# Design review: a minibinder against a bacterial ThuA-like domain-containing protein

The starting design is a 93-residue minibinder that lays its second helix across an aromatic-rich surface of a bacterial ThuA-like domain-containing protein, with its first and third helices reaching the flanks. All structures here are computer models, and every outcome is a prediction from their interfaces, not a measurement.

Target sequence: MADAVFLGGDRYHKAEEAHAGIGPVLENAGLKVHYTSDFASLDADLFEGAKLLVILRDGMEWPNGHDADPERWMQPHQEEAIEQFVLSGGSFLVMHNSAWNYPWDGGYRRTVAGYFQFHPPYMHFDVHITDKDHPITRGVEDYEIEDEQHFIWFDNDRVDLFATSQGKDGRESASGYSYEYGKGRVAYLANGHRLVVLQHPSVQKLLTNAVNWLLRK

Starting binder: GLRELLEKLIAVLRKFIHKVHESEDPDSEEGEDHEKRFYQGIDWAQNLIDTGFPSLENSKIGLEPAIELVREVGGDESVDEEVEVIKEVIKAL

This is the structural model for those sequences.
């Protein structure tokens, strides 16, 4: 019986890198983790007894490889399961590309409180901690990182924005936000394209703080 | 109207995904980056068609970089018609 369910890996992100970069943070928090790449297994039965869902994976599957367009994998019953998990007191850590190519209207979108738009090439940019009093940002200063700068639409009337990114061209987007949804908690962290990104000291600190906040520690 | 323009945009982006698959190594880091950035545009356009949602203030932030991506993947070929489709979508928003 797992305390956390961690779905990682897609065509653009190796599951082993996501698990290696984030898994130790979850285990150090005392969680028994079910690591999976089987997106179809996400449902209410899998979540039974769990405290935390972590996703680092986009919404696409590639049943035909390059011979056809990819398809959205998330089904309505899975959107419902995730939303009800959070509303009932579970917590959800939304990593990096986990707001891209999911159903735009429904339980997943409502729970994530945001939707990915695009990113420029992998390059250096700044992350600004805009709320230094937030539990997730405790002990974290502004930092520079090489990653994909994700531009995300987010529900600014529903969430507490605590970090922004700023590219060399001056363009800004959310880099971290959190909120309470029903009885549960949700946090979004933008950085995470590669293992080296996940292992960045500031990202590790944000991950540690986020997991502790999501678990109410 | 706007729906027809968005369908033309999707067709352009899909054409360039095929070009990545034919003329680049789609499993290389660069090929994967080009492929997914075109799919980001398709996802955006399809969501707008399906929902008509008004999250449009930032909706075109990716479209201008998409012009540069089309030129990059197109190489020596003329992409003027494809770039014009993207510009027409920008004007319509």
């Amino acid at each position: 019986m797992a305390d956390a369910v961690f779905l990682g890996g897609d065509r653009y992100h190796k599951a082993e890198e996501a698990h290696a970069g984030i898994g130790p943070v979850l285990e150090n928090a005392g969680l028994k983790v079910h690591y999976t790449s089987d997106f179809a297994s996400l449902d209410a039965d899998l979540f039974e007894g769990a405290k935390l869902l972590v996703i680092l994976r986009d919404g696409m599957e590639w049943p035909n490889g390059h011979d056809a367009d990819p398809e959205r994998w998330m089904q309505p019953h899975q959107e419902e399961a995730i939303e009800q998990f959070v509303l009932s007191g579970g917590s959800f850590l939304v990593m990096h590309n986990s707001a891209w190519n999911y159903p735009w209207d429904g339980g997943y979108r409502r729970t994530v409180a945001g939707y990915f738009q695009f990113h420029p090439p992998y390059m250096h940019f700044d992350v600004h901690i805009t709320d230094k009093d937030h539990p997730i940002t405790r002990g974290v200063e502004d930092y520079e990182i090489e990653d994909e700068q994700h531009f995300i639409w987010f529900d600014n009337d529903r969430v507490d924005l605590f970090a922004t990114s700023q590219g060399k061209d001056g363009r800004e987007s959310a880099s971290g936000y959190s909120y309470e949804y029903g009885k549960g908690r949700v946090a979004y962290l933008a950085n995470g394209h590669r293992l080296v990104v996940l292992q960045h000291p500031s990202v590790q600190k944000l991950l540690t703080n986020a997991v502790n906040w999501l678990l109410r520690k | 109207g706007l729906r027809e323009l968005l369908e033309k945009l999707i067709a352009v982006l899909r054409k360039f995904i095929h070009k990545v698959h034919e003329s680049e190594d789609p499993d290389s880091e660069e090929g994967e980056d080009h492929e997914k950035r075109f799919y980001q545009g398709i996802d955006w356009a399809q969501n707008l068609i399906d929902t008509g949602f008004p999250s449009l203030e930032n909706s075109k932030i990716g479209l201008e970089p998409a012009i540069e991506l089309v030129r990059e993947v197109g190489g020596d070929e003329s992409v003027d018609e494809e770039v014009e489709v993207i510009k027409e979508v920008i004007k319509a928003l």

Binder Lys36, Tyr39 and Gln40 gather around target Trp100. On one side, binder Asp27 and Glu35 pair with target Arg11; on the other, binder Ile61 and Pro65 rest on target Phe118. Each variant makes two substitutions in the current lead, so neither one's effect is isolated.

## Arg37Tyr/Pro65Trp

Binder Arg37 lies against target His119 and Pro121, and Pro65 against target Phe118. The variant ranks worse than the start. Tyr37 keeps only His119, while Trp65 moves onto target Pro120 and Pro121. Binder Gln40 also loses its hydrogen bond to the His119 backbone, which may outweigh the new packing.

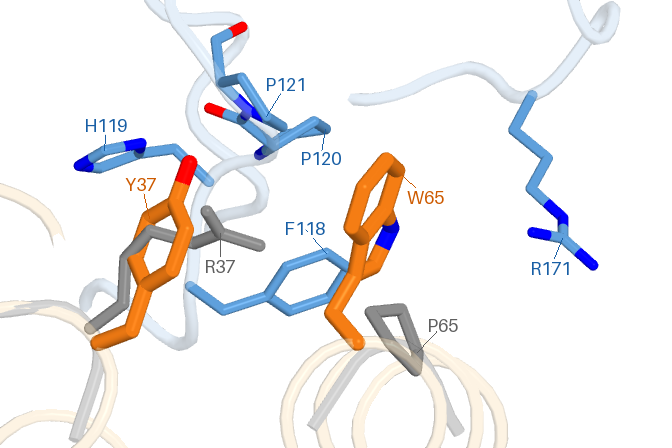
Arg37Tyr/Pro65Trp near target Phe118, His119 and Pro121, with old side chains gray, new ones orange and target residues blue. Here and below, any dashes link polar atoms that lie close in one sampled model; the discussion ignores those that don't recur across predictions.

## Pro26Gly/Arg37Tyr

Arg37Tyr now accompanies replacement of Pro26, which touches target His66 and hydrogen-bonds through its backbone to target Arg11. The predicted effect is strongly negative. Gly26 makes no lasting contact, and Tyr37 only grazes target His119. Glycine may loosen the loop, since neighboring Asp27 loses its salt bridge too.

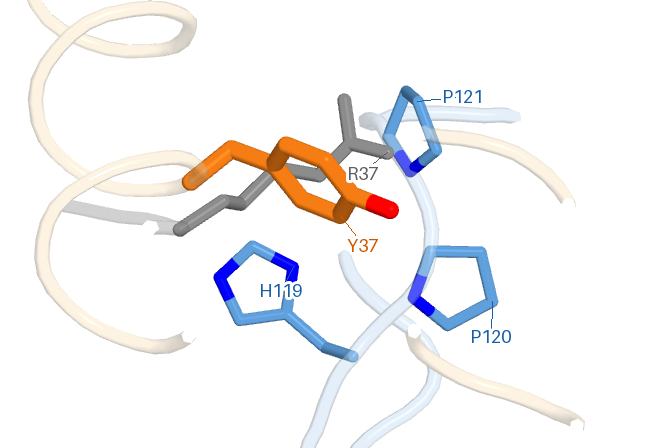
Arg37Tyr beside target His119, Pro120 and Pro121.

## Thr51Ile/Ile61Val

Binder Thr51 meets target Trp104, and Ile61 meets target Phe118, Phe151 and Arg171. The ranking is essentially unchanged, so the start remains the current lead. Both new side chains keep those partners, suggesting some tolerance for similar shapes.

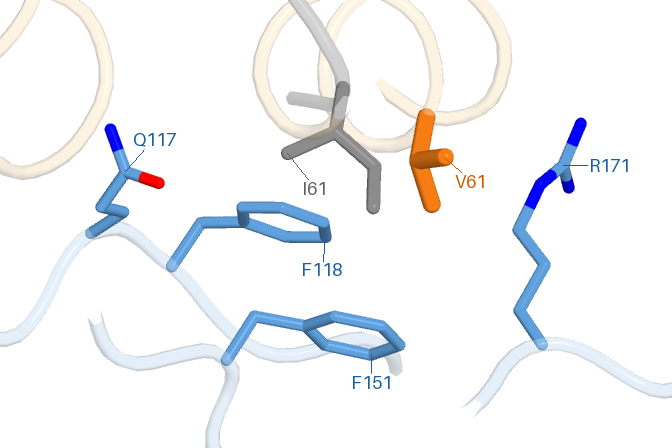
Ile61Val among target Phe118, Phe151 and Arg171.

## Glu29Met/Glu35Arg

Binder Glu29 forms a salt bridge with target Arg194. Glu35 forms one with target Arg11, hydrogen-bonds to Tyr12 and touches Trp62. Replacing both is predicted to destabilize the complex greatly. Met29 finds no steady partner, and although Arg35 reaches target His66 and Asp67, its positive charge probably repels nearby Arg11.

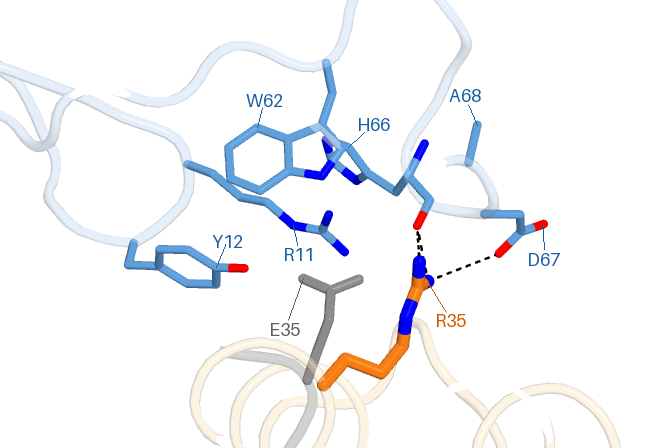
Glu35Arg near target Arg11, Tyr12, His66 and Asp67.

## Lys36Met/Asn47Gln

Binder Lys36 runs along target Tyr12, Trp100 and His119 and pairs with Glu148; Asn47 contacts target Trp104 and Tyr115. The predicted effect is neutral, and the pair is not kept. Both replacements preserve the packing, despite losing the salt bridge and a hydrogen bond to Tyr115. Fit may matter more here than those polar links.

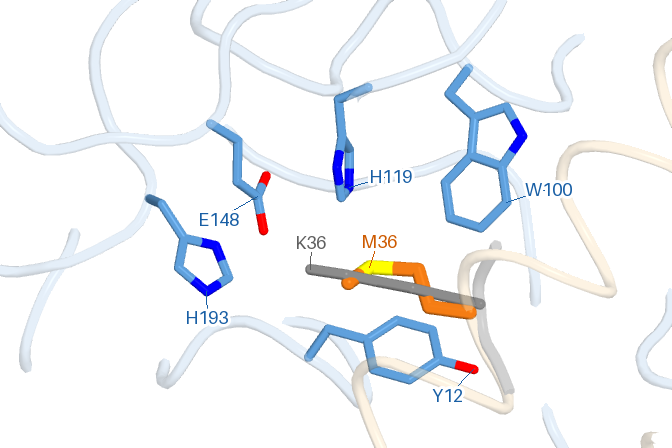
Lys36Met among target Tyr12, Trp100, His119 and Glu148.

## Asp33Ser/Gln40Val

Binder Asp33 sits near the like-charged target Glu148. Gln40 touches target Trp100 and Phe116 and hydrogen-bonds to both the backbone and side chain of His119. This variant ranks far worse. Ser33 gains contacts along target His119 to Pro121, but Val40 retains only the packing. Losing glutamine's hydrogen bonds is the likely cost.

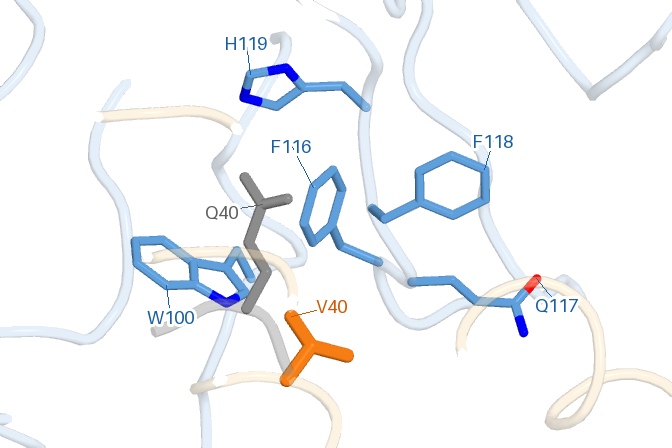
Gln40Val beside target Trp100, Phe116 and His119.

## Gln40Phe/Ile61Met

The same hydrogen-bonding glutamine changes along with Ile61, which leans on target Phe118, Phe151 and Arg171. The predicted effect is negative. Phe40 touches four target rings, and Met61 loses Arg171. Extra aromatic packing apparently cannot replace an amide's bonds to target His119.

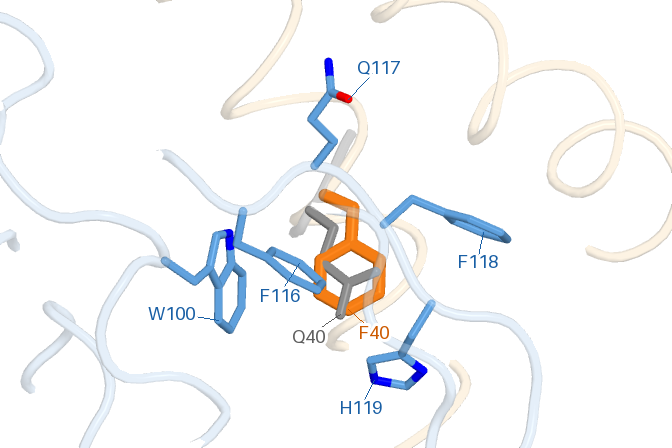
Gln40Phe among target Trp100, Phe116, Phe118 and His119.

## Glu35Asp/Lys36Glu

Binder Glu35 and Lys36 pair with target Arg11 and Glu148, respectively. Shortening one and reversing the other's charge ranks worse. Asp35 keeps its salt bridge but loses target Tyr12 and Trp62. Glu36 hydrogen-bonds to target His119, yet brings negative charge near Glu148. Both lost reach and repulsion may contribute.

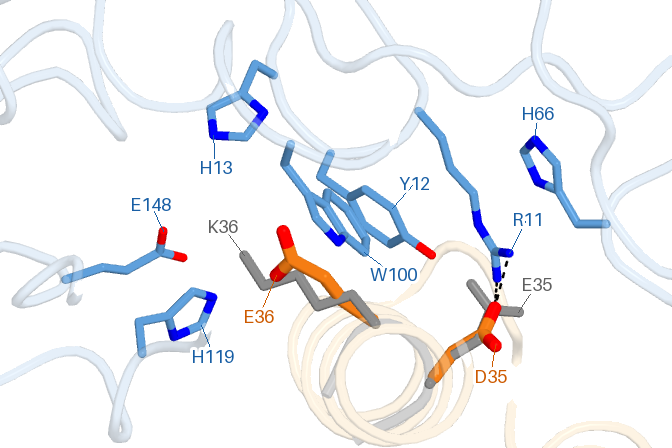
Glu35Asp/Lys36Glu near target Arg11, Tyr12, His119 and Glu148.

## Trp44Ile/Phe53Lys

Neither Trp44 nor Phe53 of the binder touches the target consistently. The variant ranks better and becomes the current lead. Ile44 just brushes target Gln117, and Lys53 target Trp104, which explains little. Removing two bulky rings may let other binder residues settle: Gln40, Pro54 and Asn58 gain packing against target Phe118, Trp104 and Gln117, respectively.

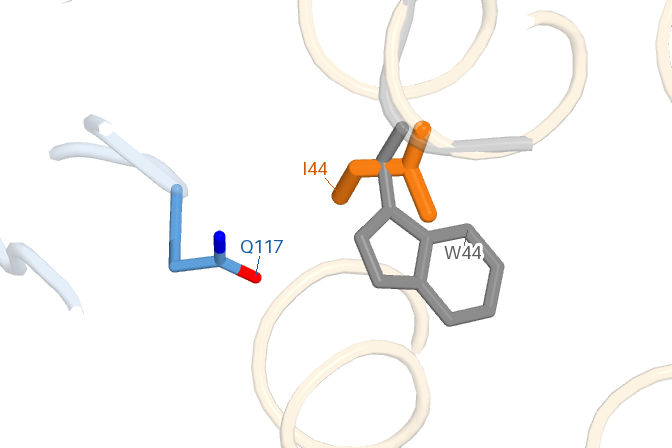
Trp44Ile beside target Gln117.

## Glu32Leu/Pro54Met

Binder Glu32 rests on target Tyr12, and Pro54 on target Trp104. These substitutions are predicted to stabilize the complex, and both carry forward. Leu32 adds target Arg11, while Met54 extends from its loop to target Tyr115, Gln117 and Trp153 as well. Broader nonpolar coverage is a plausible reason.

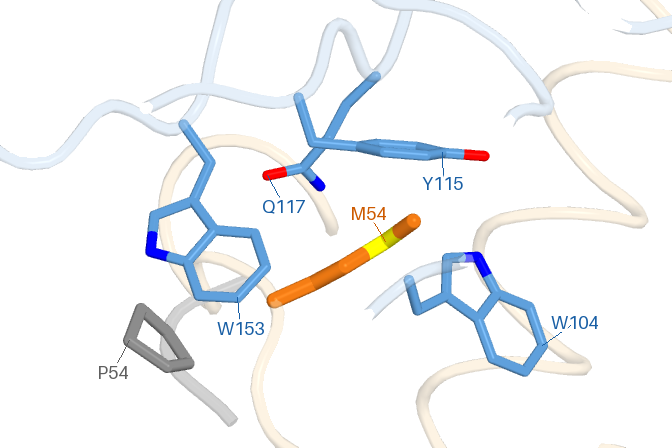
Pro54Met near target Trp104, Tyr115, Gln117 and Trp153, with the old binder overlaid on the new pose.

## Gln40Asn/Asn58Leu

Binder Gln40 still bonds twice to target His119, and Asn58 lies against target Gln117. The variant ranks worse than the current lead. Leu58 adds target Trp153, but Asn40 loses both hydrogen bonds and its contact with target Trp100. An amide one carbon shorter seems unable to reach.

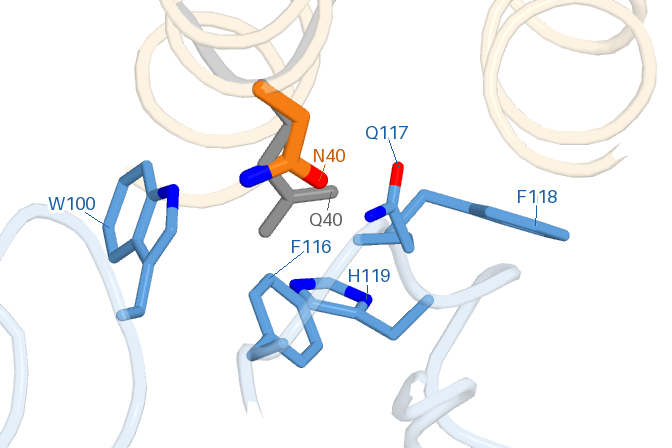
Gln40Asn among target Trp100, Phe116, Phe118 and His119.

## Arg14Lys/Glu35Trp

Binder Arg14 and Glu35 form salt bridges with target Asp69 and Arg11, respectively. A large negative effect is predicted. Lys14 preserves its bridge, whereas Trp35 trades polar bonds for packing against target Tyr12, Met60, Trp62 and Pro70. The missing carboxylate is the likelier cause.

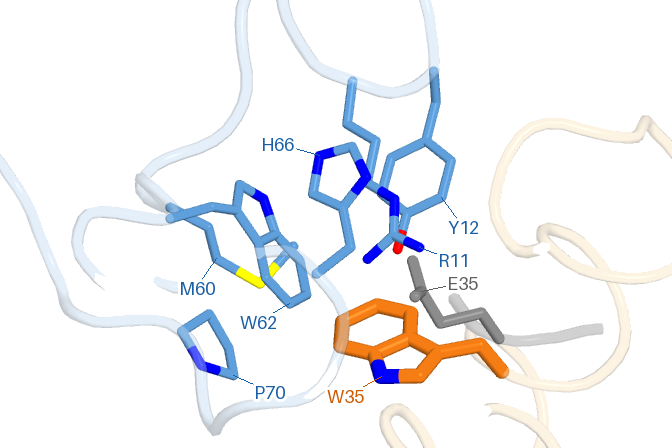
Glu35Trp among target Arg11, Tyr12, Met60, Trp62 and Pro70.

## His21Leu/Lys36Phe

Binder His21 touches target His66, while Lys36 bonds to target His119 and Glu148. Together the substitutions are predicted to destabilize the complex. Leu21 makes only glancing contacts; Phe36 sits among target aromatics without either bond. Since methionine is tolerated at 36, ring bulk or the loss of His21 seems a better explanation than lost charge.

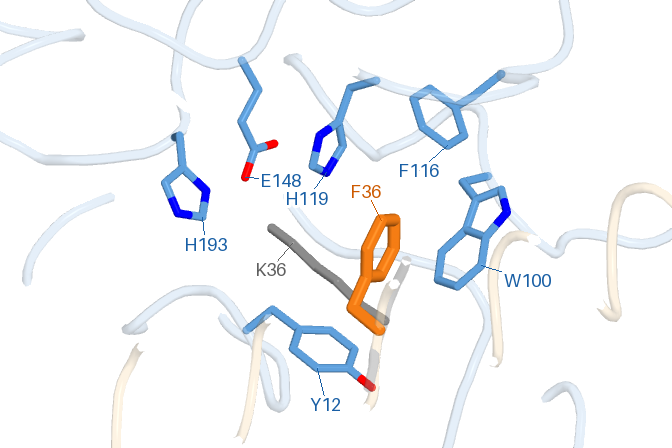
Lys36Phe among target Tyr12, Trp100, Phe116 and His119.

## Ser55Asn/Pro65Tyr

Binder Ser55 touches target Trp153 and makes a backbone hydrogen bond to Gln117; Pro65 has no steady partner in the current lead. The predicted effect is positive, and both substitutions are kept. Asn55 repeats serine's contacts. Tyr65 spans target Phe118, Pro120 and Pro121 and hydrogen-bonds to Asp169, suggesting that a ring with a polar tip suits this patch.

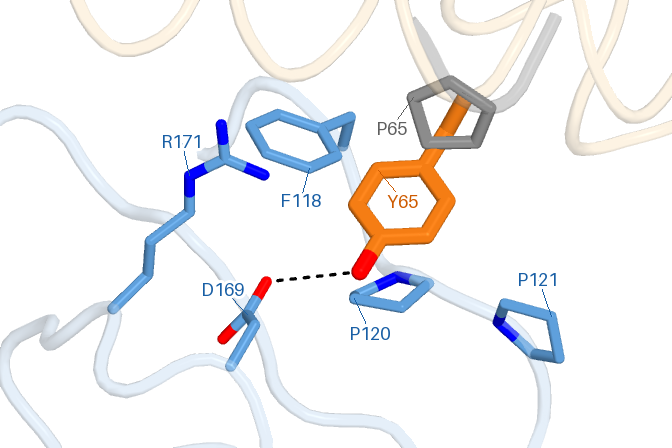
Pro65Tyr near target Phe118, Pro120, Pro121 and Asp169.

## Arg37Glu/Gly62Leu

Binder Arg37 lies along target His119 and Pro121, while Gly62 scarcely reaches target Phe118. This pair ranks worse. Glu37 loses hold of the target, and Leu62 gains Phe118 as binder Tyr65 loses it. The leucine may simply displace a useful contact.

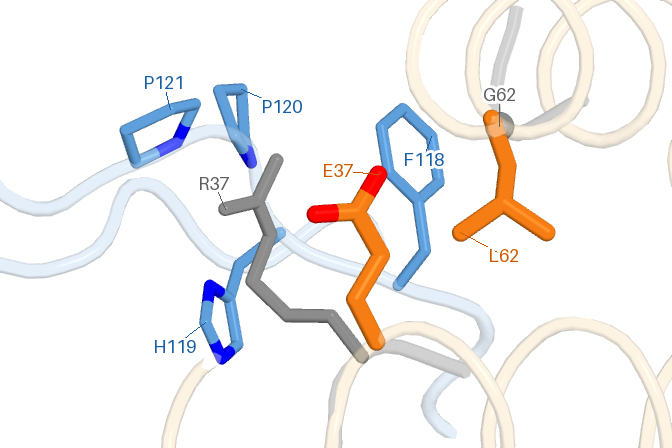
Arg37Glu/Gly62Leu beside target Phe118, His119 and Pro121.

## Leu32Met/Gly62Ile

Binder Leu32 covers target Arg11 and Tyr12, and Gly62 skims target Phe118. The predicted effect is negative. Met32 keeps both partners and Ile62 meets Phe118, so the direct contacts give no clear reason. Lost packing at target His66 and Trp62 may reflect a shifted binder.

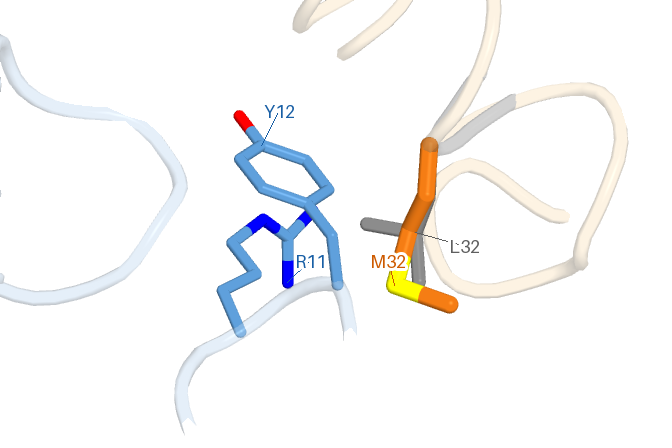
Leu32Met beside target Arg11 and Tyr12.

## Tyr39Arg/Asn55Leu

Binder Tyr39 nestles against target Trp62, Pro70 and Trp100 and hydrogen-bonds to Asp69; Asn55 contacts target Gln117 and Trp153. The variant ranks worse. Leu55 keeps its partners, but Arg39 exchanges Asp69 and Pro70 for a bond to the target His66 backbone. A flat ring probably fills this site better.

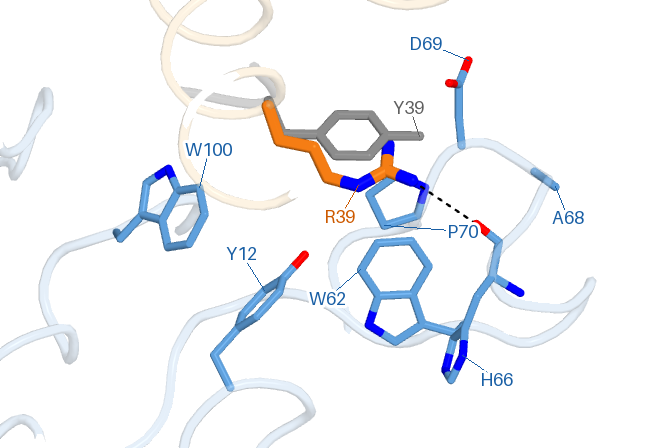
Tyr39Arg among target Trp62, His66, Asp69, Pro70 and Trp100.

## The design with Glu32Leu/Trp44Ile/Phe53Lys/Pro54Met/Ser55Asn/Pro65Tyr

The best design overall carries these six substitutions. It ranks far better than the start, and its interface is predicted with confidence.

Final binder: GLRELLEKLIAVLRKFIHKVHESEDPDSEEGLDHEKRFYQGIDIAQNLIDTGKMNLENSKIGLEYAIELVREVGGDESVDEEVEVIKEVIKAL

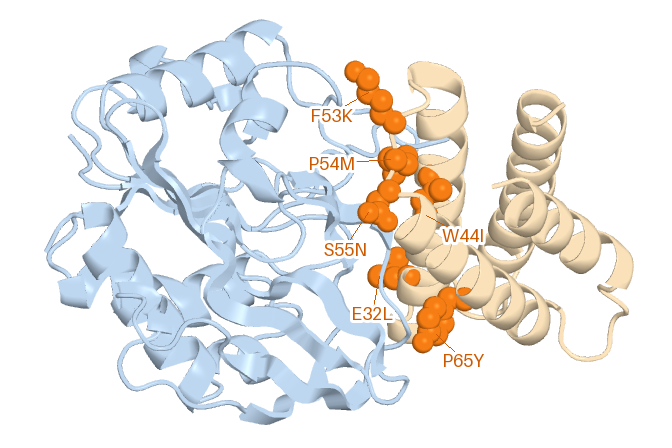
The final complex, with the target pale blue, the binder pale orange and side chains that differ from the start as orange spheres.

## What this target wants from a binder

The predictions favor precise polar contacts from the binder's second helix. Position 35 suits a glutamate long enough to reach target Arg11 and Tyr12, position 39 a tyrosine against target Trp62 and Asp69, and position 40 a glutamine bonded to target His119. Long, flexible side chains fit between them: lysine or methionine at 36, and arginine at 37.

Around that center, the models favor leucine at 32, methionine at 54 near target Tyr115 and Gln117, tyrosine at 65 across target Phe118 and the nearby prolines, and isoleucine and lysine in place of the rings at 44 and 53. Each preference rests on paired substitutions.

The predictions argue against shortening Glu35 or Gln40, trading their polar bonds for packing, or introducing like charges at 35 and 36 beside target Arg11 and Glu148. Glycine at 26 and bulky side chains at 62 also appear only in variants that rank worse.